# Mutating an antibody Fv against a Methanomicrobiales RNA-binding protein

The target is an RNA-binding protein from Methanomicrobiales.

Target sequence: MKLLGTVVKTCGSRLLIVRCDAARLPRLYGDVFSRRLRPIGKVVDIFGNVASPYAAVFCRGDHSQSAGEKLYTKGDGKWQKSRN

Starting Fv, with the heavy chain (HC) and light chain (LC) each numbered sequentially: VH: EVQLVESGGGLVQPGGSLRLSCAASGFTFSSYLMNWVRQAPGKGLEWVGEILTKPYSYTTHYAESVKGRFTISRDDSKNSLYLQMNSLKTEDTAVYYCARTEPNEEGGELRVLGLDPWGQGTTVTVSS VL: DIVMTQTPLSLSVTPGQPASISCKSSQSLQMSPDYTALNWVLQKPGQSPQRLIYEASKRASGVPDRFSGSGSGTDFTLKISRVEAEDVGVYYCMQLYGNYTFGQGTKLEIK

Computed backbone of the complex, before any changes:
Amino acid sequence: MKLLGTVVKTCGSRLLIVRCDAARLPRLYGDVFSRRLRPIGKVVDIFGNVASPYAAVFCRGDHSQSAGEKLYTKGDGKWQKSRN
Amino acid sequence: EVQLVESGGGLVQPGGSLRLSCAASGFTFSSYLMNWVRQAPGKGLEWVGEILTKPYSYTTHYAESVKGRFTISRDDSKNSLYLQMNSLKTEDTAVYYCARTEPNEEGGELRVLGLDPWGQGTTVTVSS
Amino acid sequence: DIVMTQTPLSLSVTPGQPASISCKSSQSLQMSPDYTALNWVLQKPGQSPQRLIYEASKRASGVPDRFSGSGSGTDFTLKISRVEAEDVGVYYCMQLYGNYTFGQGTKLEIK
Repeated sequence: MKLLGTVVKTCGSRLLIVRCDAARLPRLYGDVFSRRLRPIGKVVDIFGNVASPYAAVFCRGDHSQSAGEKLYTKGDGKWQKSRN
Repeated sequence: EVQLVESGGGLVQPGGSLRLSCAASGFTFSSYLMNWVRQAPGKGLEWVGEILTKPYSYTTHYAESVKGRFTISRDDSKNSLYLQMNSLKTEDTAVYYCARTEPNEEGGELRVLGLDPWGQGTTVTVSS
Repeated sequence: DIVMTQTPLSLSVTPGQPASISCKSSQSLQMSPDYTALNWVLQKPGQSPQRLIYEASKRASGVPDRFSGSGSGTDFTLKISRVEAEDVGVYYCMQLYGNYTFGQGTKLEIK
């Protein structure tokens, strides 16, 4: 599982803001997993600037306590360019 | 040498409580996710639950069969894992093992390699 | 929870002959092209369980090369090329995706 990034903020119970690495941007609508290989949700937005990219992750359940956690994606070996 | 040693097993009545301990040595205990796994007499292995590390707020997960009755905790300063068992039932009779989750994060990829090592187990008997 | 189904549940083998154990999961355990969240675990008589195979096909340290694992997705196989007396025990497949679950176990005995 490839590292997506670290949760920096939670918005409500189901939206996580994840700080990403510009060299390893996720796929929009890609599946997101916890360190325990638990599917937690999907990438619904990619935003920020090229030096400080972020992903928004919409979760299947309550993840309001996830700040500081590392999240992961399936590594299919390809990244999609962020839209901007 | 990496070791896990369970203790605290014994005979208890249905509805009773018991606390199991697992002493860890030979590795940085606070860095590893830990598990309880049980085996009823003559039966297969059943995962009981896990506890994550401090950066993950010591989050726990449980098998449905024990949810609400069992509580996993850890004390990183004592290199110890605990299982508090309440409202015990005869079907909770088993050997209880503690086991360490072995991760691999090399190359920026997370892999879970399984449970290694396992302790020797401690026996819990729930009987009238 | 992911259901793990092993066949056969019991196996008697003449020493020196091969053995094969099948394991099927109710969901794919393929996490990436190069990572499968599947273990094989052996419990010898009177002993604690021990990891035998990880990532579906990789032998744990100290495991003889007569043990091999294969498969991907939902279908997995453990093979022993030549069964020896010390191979007696119960073999479990185990999945590592979410809540850990085990197959029912396959008891290997010598004929």

All structures and binding effects described here are computational predictions, not measurements.

## Trial 1: LC G98Q

LC Gly98, in CDR-L3, hydrogen bonds through its backbone to target Arg36, and G98Q gives it a polar side chain. Relative to the starting design, the mutation is predicted to disfavor complex formation. The variant has no reliable pose, so its contacts are unknown. The loop may need glycine's flexibility or small size.

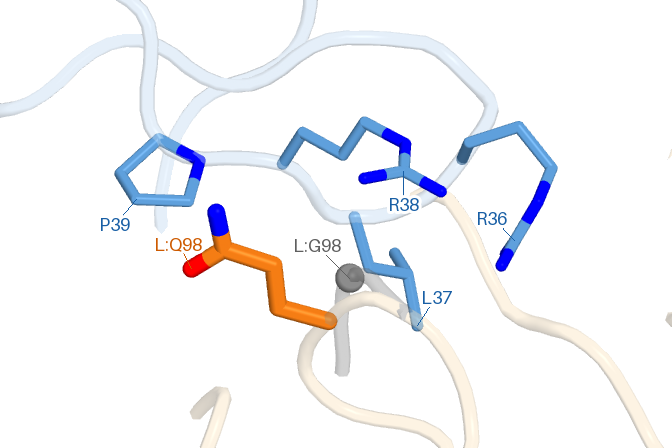
LC G98Q overlaid on the earlier pose, with the old residue gray, the new one orange, and target Arg36, Leu37, Arg38 and Pro39 blue. Dashes in these pictures mark polar contacts in a single prediction; the text follows the consensus of the predictions, so the two can differ.

## Trial 2: HC L110K

HC Leu110, in CDR-H3, lies against target Arg35 and Tyr72 and shares a backbone hydrogen bond with target Met1. Lysine is modeled here, and it appears to impair binding. No trustworthy complex emerges, but a positive charge beside Arg35 is a likely source of repulsion.

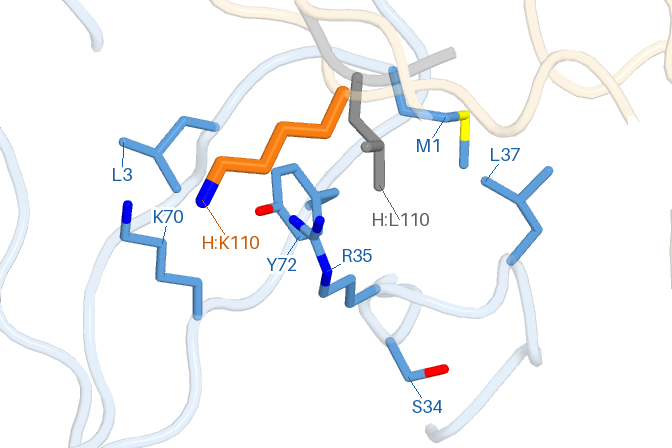
HC L110K overlaid on the earlier pose, near target Met1, Arg35 and Tyr72.

## Trial 3: HC L33I

HC Leu33, in CDR-H1, rests against target Arg36, and L33I moves its branch point closer to the backbone. With isoleucine in place, the Fv is expected to bind worse. Its placement on the target is uncertain. Since the two residues match in size, shape is the probable cause.

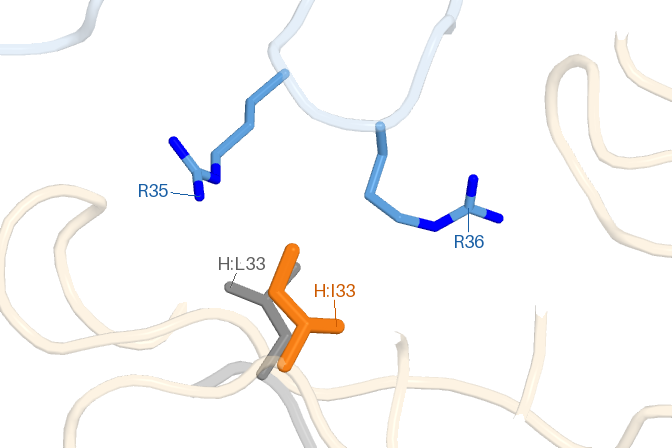
HC L33I with target Arg35 and Arg36.

## Trial 4: HC E105D

HC Glu105, in CDR-H3, forms a salt bridge with target Arg35. E105D keeps the charge on a shorter side chain, and in the prediction it seems unfavorable to binding. The new contacts cannot be read with confidence, though aspartate may fall short of the arginine.

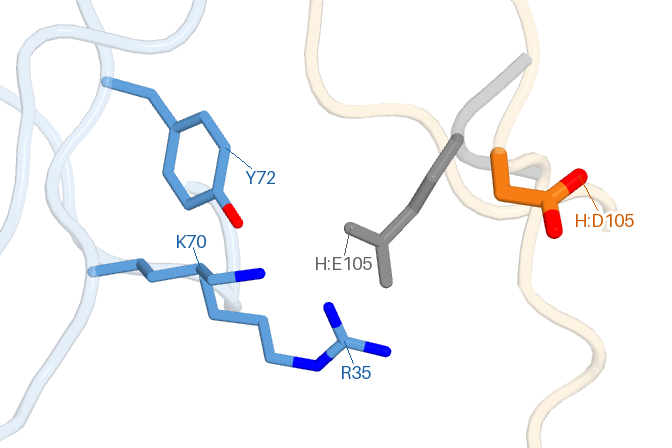
HC E105D overlaid on the earlier pose, near target Arg35, Lys70 and Tyr72.

## Trial 5: HC L33V

L33V puts a smaller hydrophobic residue where HC Leu33 meets target Arg36. Relative to the start, still the best design so far, it is predicted to favor complex formation and is carried forward.

Valine keeps the Arg36 contact, and LC Gly98 gains a hydrogen bond between its backbone and that of target Leu37. Valine and isoleucine branch at the same carbon, so their opposite results suggest that reduced bulk lets the Fv settle better.

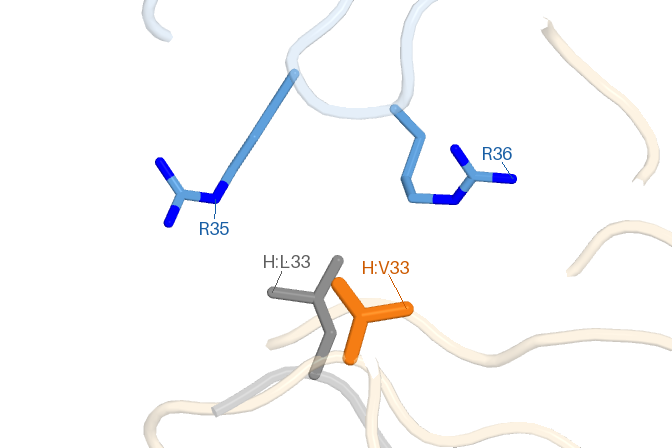
HC L33V with target Arg35 and Arg36.

## Trial 6: LC N99R

LC Asn99, in CDR-L3, hydrogen bonds to target Arg38. When the longer, positively charged arginine is modeled in its place, binding appears to be severely impaired. No dependable pose results. The mutation probably trades a hydrogen bond acceptor for a group that repels Arg38.

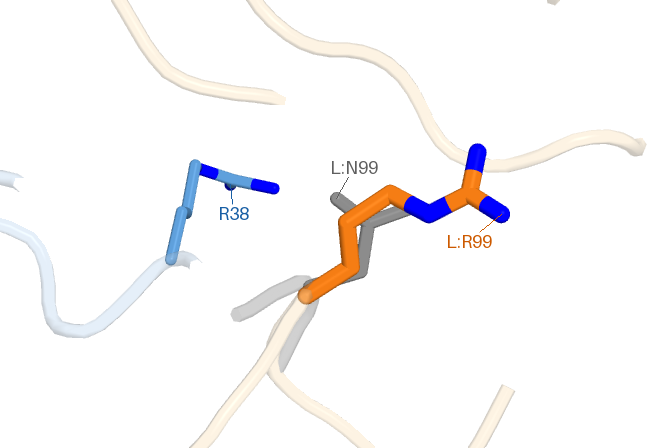
LC N99R overlaid on the earlier pose, beside target Arg38.

## Trial 7: HC E105R

E105R reverses the charge of HC Glu105, the salt bridge partner of target Arg35. With this mutation, the Fv is expected to bind far worse, and its position on the target is unresolved. Repulsion from Arg35 is a reasonable inference. Taken with E105D, the result suggests that both charge and reach matter here.

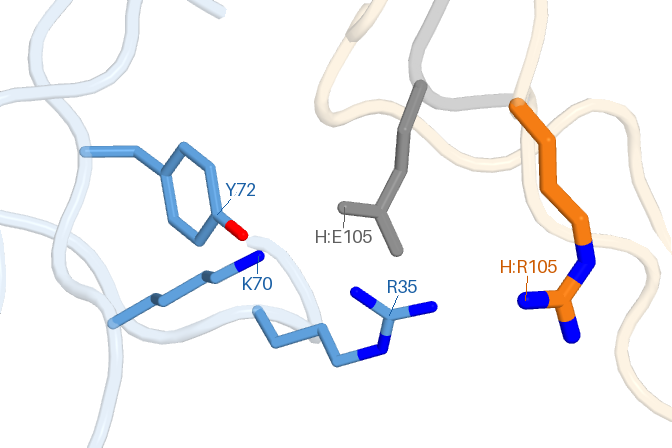
HC E105R overlaid on the earlier pose, near target Arg35, Lys70 and Tyr72.

## Trial 8: HC P103I

HC Pro103, in CDR-H3, only grazes target Arg35. P103I replaces its ring with a branched hydrophobic side chain. Placed in the best design so far, it seems favorable to predicted binding, and it joins HC L33V.

Ile103 now lies against Arg35. HC Glu105 also presses against that arginine and hydrogen bonds to target Tyr72, while HC Leu110 gains packing with target Met1. Isoleucine may cover the arginine's hydrocarbon stem, and removing proline may let the loop adjust.

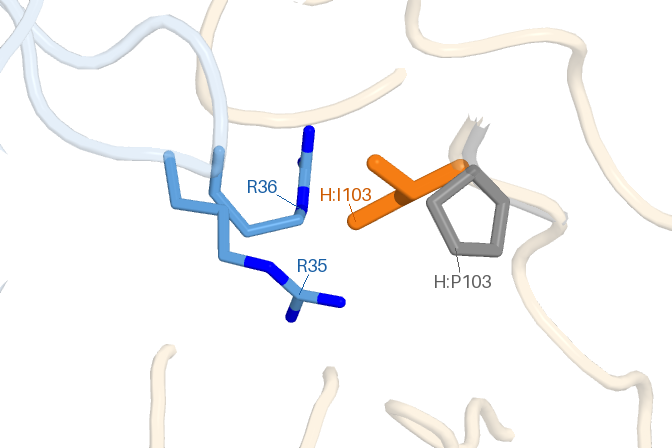
HC P103I with target Arg35 and Arg36.

## Trial 9: HC V112F

HC Val112, in CDR-H3, makes a hydrophobic contact with target Leu37, and V112F introduces an aromatic ring there. Relative to the best design so far, the mutation is predicted to strongly disfavor complex formation. There is no credible pose to inspect, but the space beside Leu37 may be too tight for phenylalanine.

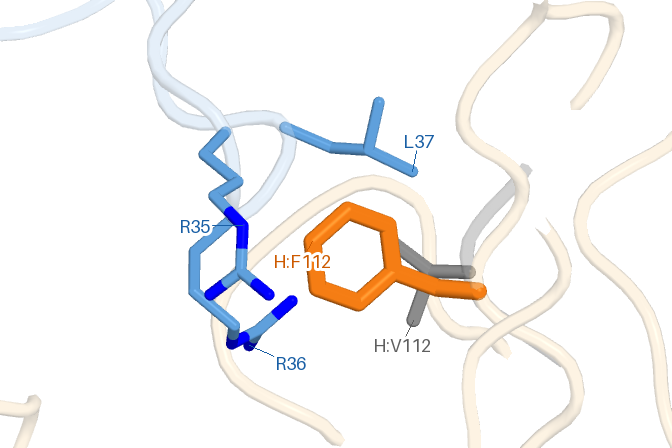
HC V112F overlaid on the earlier pose, near target Arg35, Arg36 and Leu37.

## Trial 10: LC Y35D

LC Tyr35, in CDR-L1, also sits against target Leu37. The small, acidic aspartate is modeled here, and it appears to impair binding greatly. The geometry of the complex is left uncertain. The mutation likely uncovers the leucine and puts a charge beside a nonpolar surface that cannot compensate for it.

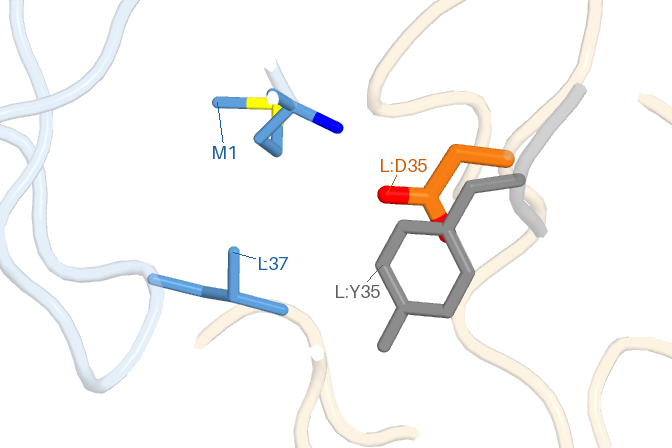
LC Y35D overlaid on the earlier pose, near target Met1 and Leu37.

## Trial 11: HC I103Y

HC Ile103 lies against target Arg35, and I103Y offers that arginine a ring and a hydroxyl. With tyrosine in place, the Fv is expected to bind worse, so isoleucine stays.

Tyr103 keeps the packing and adds a hydrogen bond to Arg35, and the backbone of LC Leu96 gains one to target Arg36. However, HC Leu110 loses its packing with target Met1. The larger ring may shift CDR-H3 at a cost that the new bonds do not repay.

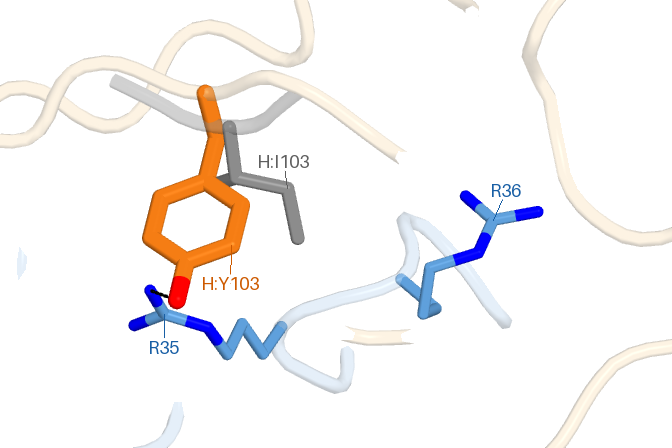
HC I103Y with target Arg35 and Arg36.

## Trial 12: LC L96I

LC Leu96, in CDR-L3, has only marginal contact with target Arg36 and Leu37. Its isomer isoleucine, placed in the best design so far, seems highly unfavorable to computed binding and yields no reliable pose. Such light contacts do not explain the loss, though leucine may help shape the loop.

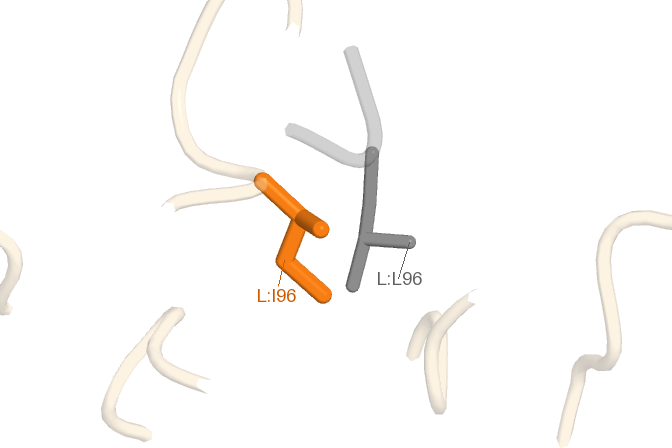
Close-up of LC L96I, with no target residue near enough to be drawn.

## Trial 13: LC M31E

LC Met31, in CDR-L1, nestles against target Met1, and M31E substitutes an acid of similar length. Relative to the best design so far, it is predicted to disfavor complex formation sharply. The variant cannot be placed with confidence. A carboxylate is probably a poor partner for the target's nonpolar methionine side chain.

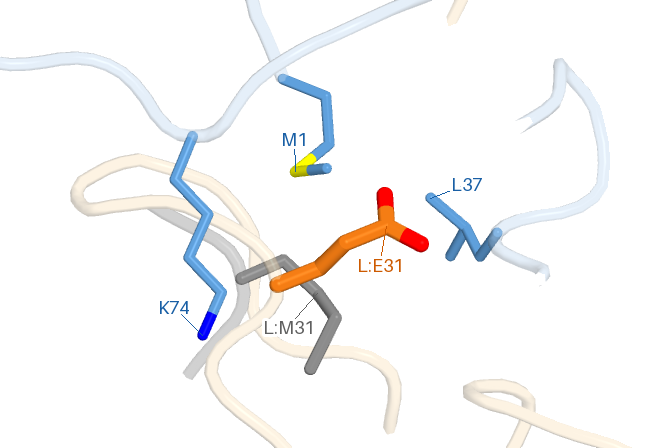
LC M31E overlaid on the earlier pose, near target Met1, Leu37 and Lys74.

## Trial 14: LC Y97E

LC Tyr97, in CDR-L3, leans on target Phe33 and Pro39. Glutamate is modeled in its place, and it appears to weaken binding greatly. No convincing arrangement emerges. In this design, losing the ring's contact with a nonpolar patch may cost more than the remaining interface can absorb.

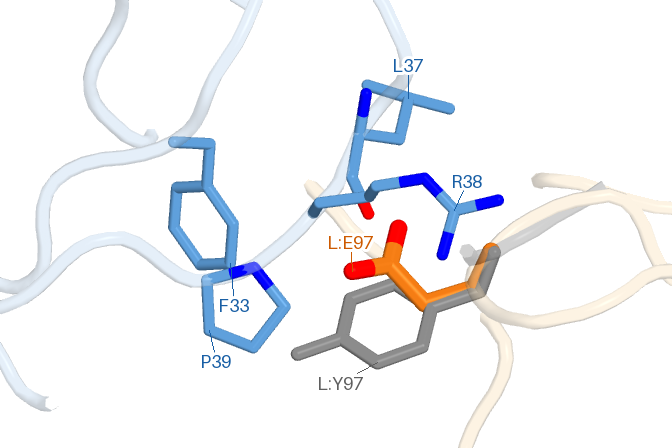
LC Y97E overlaid on the earlier pose, near target Phe33, Leu37, Arg38 and Pro39.

## Trial 15: HC L52E

HC Leu52, in CDR-H2, just brushes target Arg36, and L52E makes it acidic. With glutamate in place, the Fv is expected to bind far better, and the mutation is kept alongside HC L33V/P103I.

Glu52 forms a salt bridge with target Arg35. New hydrogen bonds link HC Thr53 to Arg35, HC Tyr56 to the backbone of target Lys70, and LC Ser32 to the backbone of target Met1. Packing is lost between HC Val33 and Arg36, and between HC Glu105 and Arg35. The gain likely comes from giving an underused position a charge that complements this arginine-rich loop.

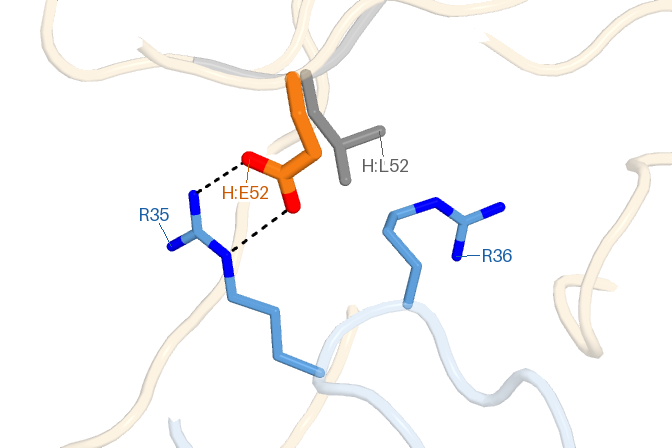
HC L52E with target Arg35 and Arg36.

## Trial 16: LC Y97E

LC Tyr97 still contacts target Phe33 and Pro39, and Y97E now enters a design carrying HC Glu52. Here the mutation seems to be of little consequence for predicted binding, and it is not adopted.

Glu97 rests against target Leu37 instead. LC Met31 also gains contact with that leucine, while LC Gly98 loses its backbone bond to it. Only HC L52E separates this variant from that of trial 14, so a firmer modeled hold on target Arg35 may make the tyrosine dispensable.

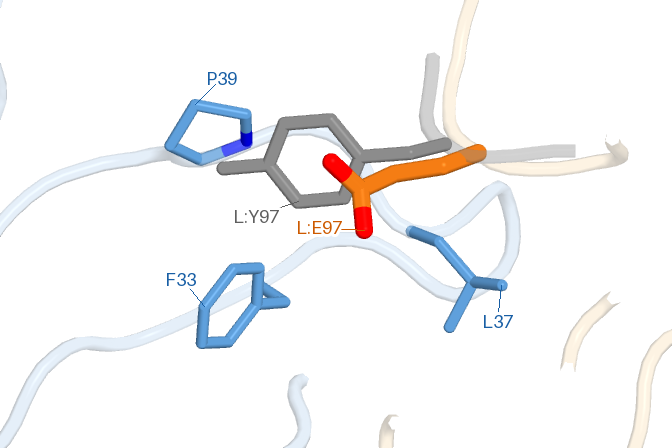
LC Y97E with target Phe33, Leu37 and Pro39.

## Trial 17: HC L110H

HC Leu110 touches target Met1, Arg35 and Tyr72, and its backbone bonds to that of Met1. Histidine is modeled here, and it appears to leave binding about the same, so leucine stays.

His110 preserves those contacts and adds a hydrogen bond to the Arg35 backbone. HC Val33 regains contact with target Arg36, and HC Glu109 bonds to the Met1 backbone. In exchange, HC Glu105 loses its salt bridge, and hydrogen bonds from HC Gly108 to target Leu3 and from LC Ser32 to Met1 disappear. These changes plausibly cancel. Unlike lysine, histidine can readily remain neutral beside Arg35.

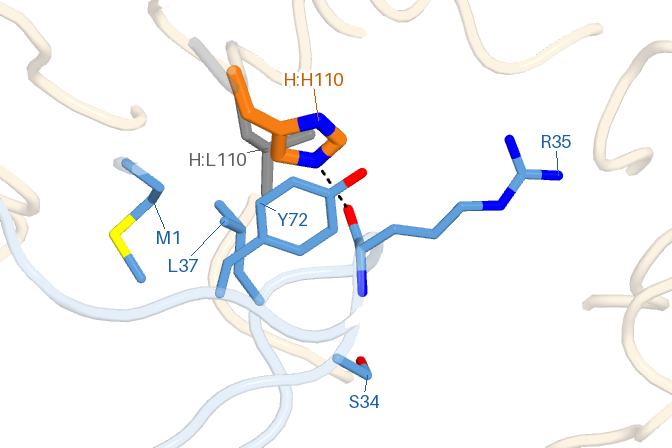
HC L110H with target Met1, Arg35 and Tyr72.

## Trial 18: LC Y97R

Y97R puts a positive side chain where LC Tyr97 meets target Phe33 and Pro39. Relative to the best design so far, it is predicted to leave complex formation essentially unaffected, and tyrosine is retained.

Arg97 only skims target Arg36 and Leu37, and LC Gly98 loses its backbone bond to Leu37. Tolerance of either charge suggests that this position matters little once HC Glu52 is present.

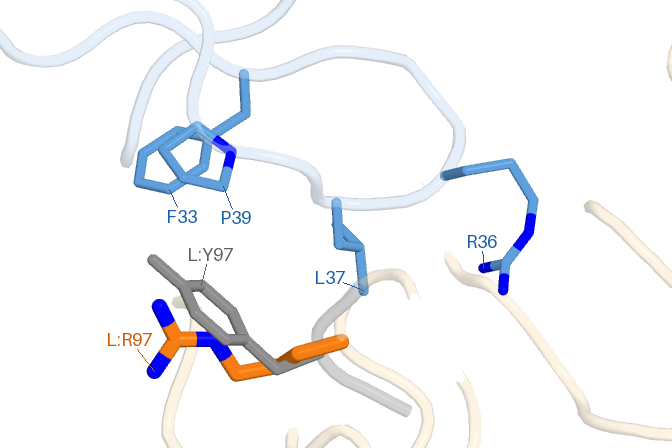
LC Y97R with target Phe33, Arg36, Leu37 and Pro39.

## The final design: HC L33V/L52E/P103I

The best design overall carries HC L33V/L52E/P103I with an unchanged LC. It is predicted to bind far better than the start, and its interface is modeled with confidence.

Final sequence: VH: EVQLVESGGGLVQPGGSLRLSCAASGFTFSSYVMNWVRQAPGKGLEWVGEIETKPYSYTTHYAESVKGRFTISRDDSKNSLYLQMNSLKTEDTAVYYCARTEINEEGGELRVLGLDPWGQGTTVTVSS VL: DIVMTQTPLSLSVTPGQPASISCKSSQSLQMSPDYTALNWVLQKPGQSPQRLIYEASKRASGVPDRFSGSGSGTDFTLKISRVEAEDVGVYYCMQLYGNYTFGQGTKLEIK

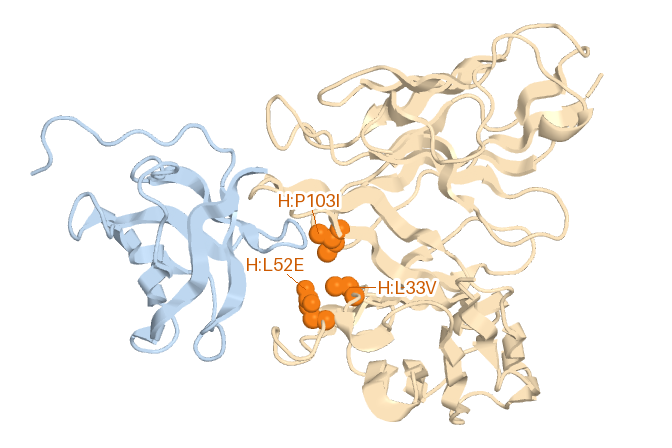
The final complex, with the target pale blue, the Fv pale orange and the HC L33V/L52E/P103I side chains as orange spheres.

## What this target wants from a binder

The predictions favor acids and hydrogen bond partners around the target's arginine-rich loop. HC Glu52 and Glu105 pair with target Arg35, and HC Glu50 with target Arg36 and Arg38, supported by LC Gly98, Asn99 and Tyr100. They also favor fitted hydrophobic residues: isoleucine at HC 103 against Arg35, a compact valine at HC 33, HC Val112 and LC Tyr35 around target Leu37, and LC Met31 against target Met1. HC 110 accepts leucine or histidine, while LC 97 tolerates either charge when HC Glu52 is present.

The predictions argue against adding positive charges beside the arginines, shortening HC Glu105, or placing acids at LC 31 and 35. They also discourage extra bulk at HC 112 or LC 98, tyrosine at HC 103, and isoleucine at HC 33 or LC 96.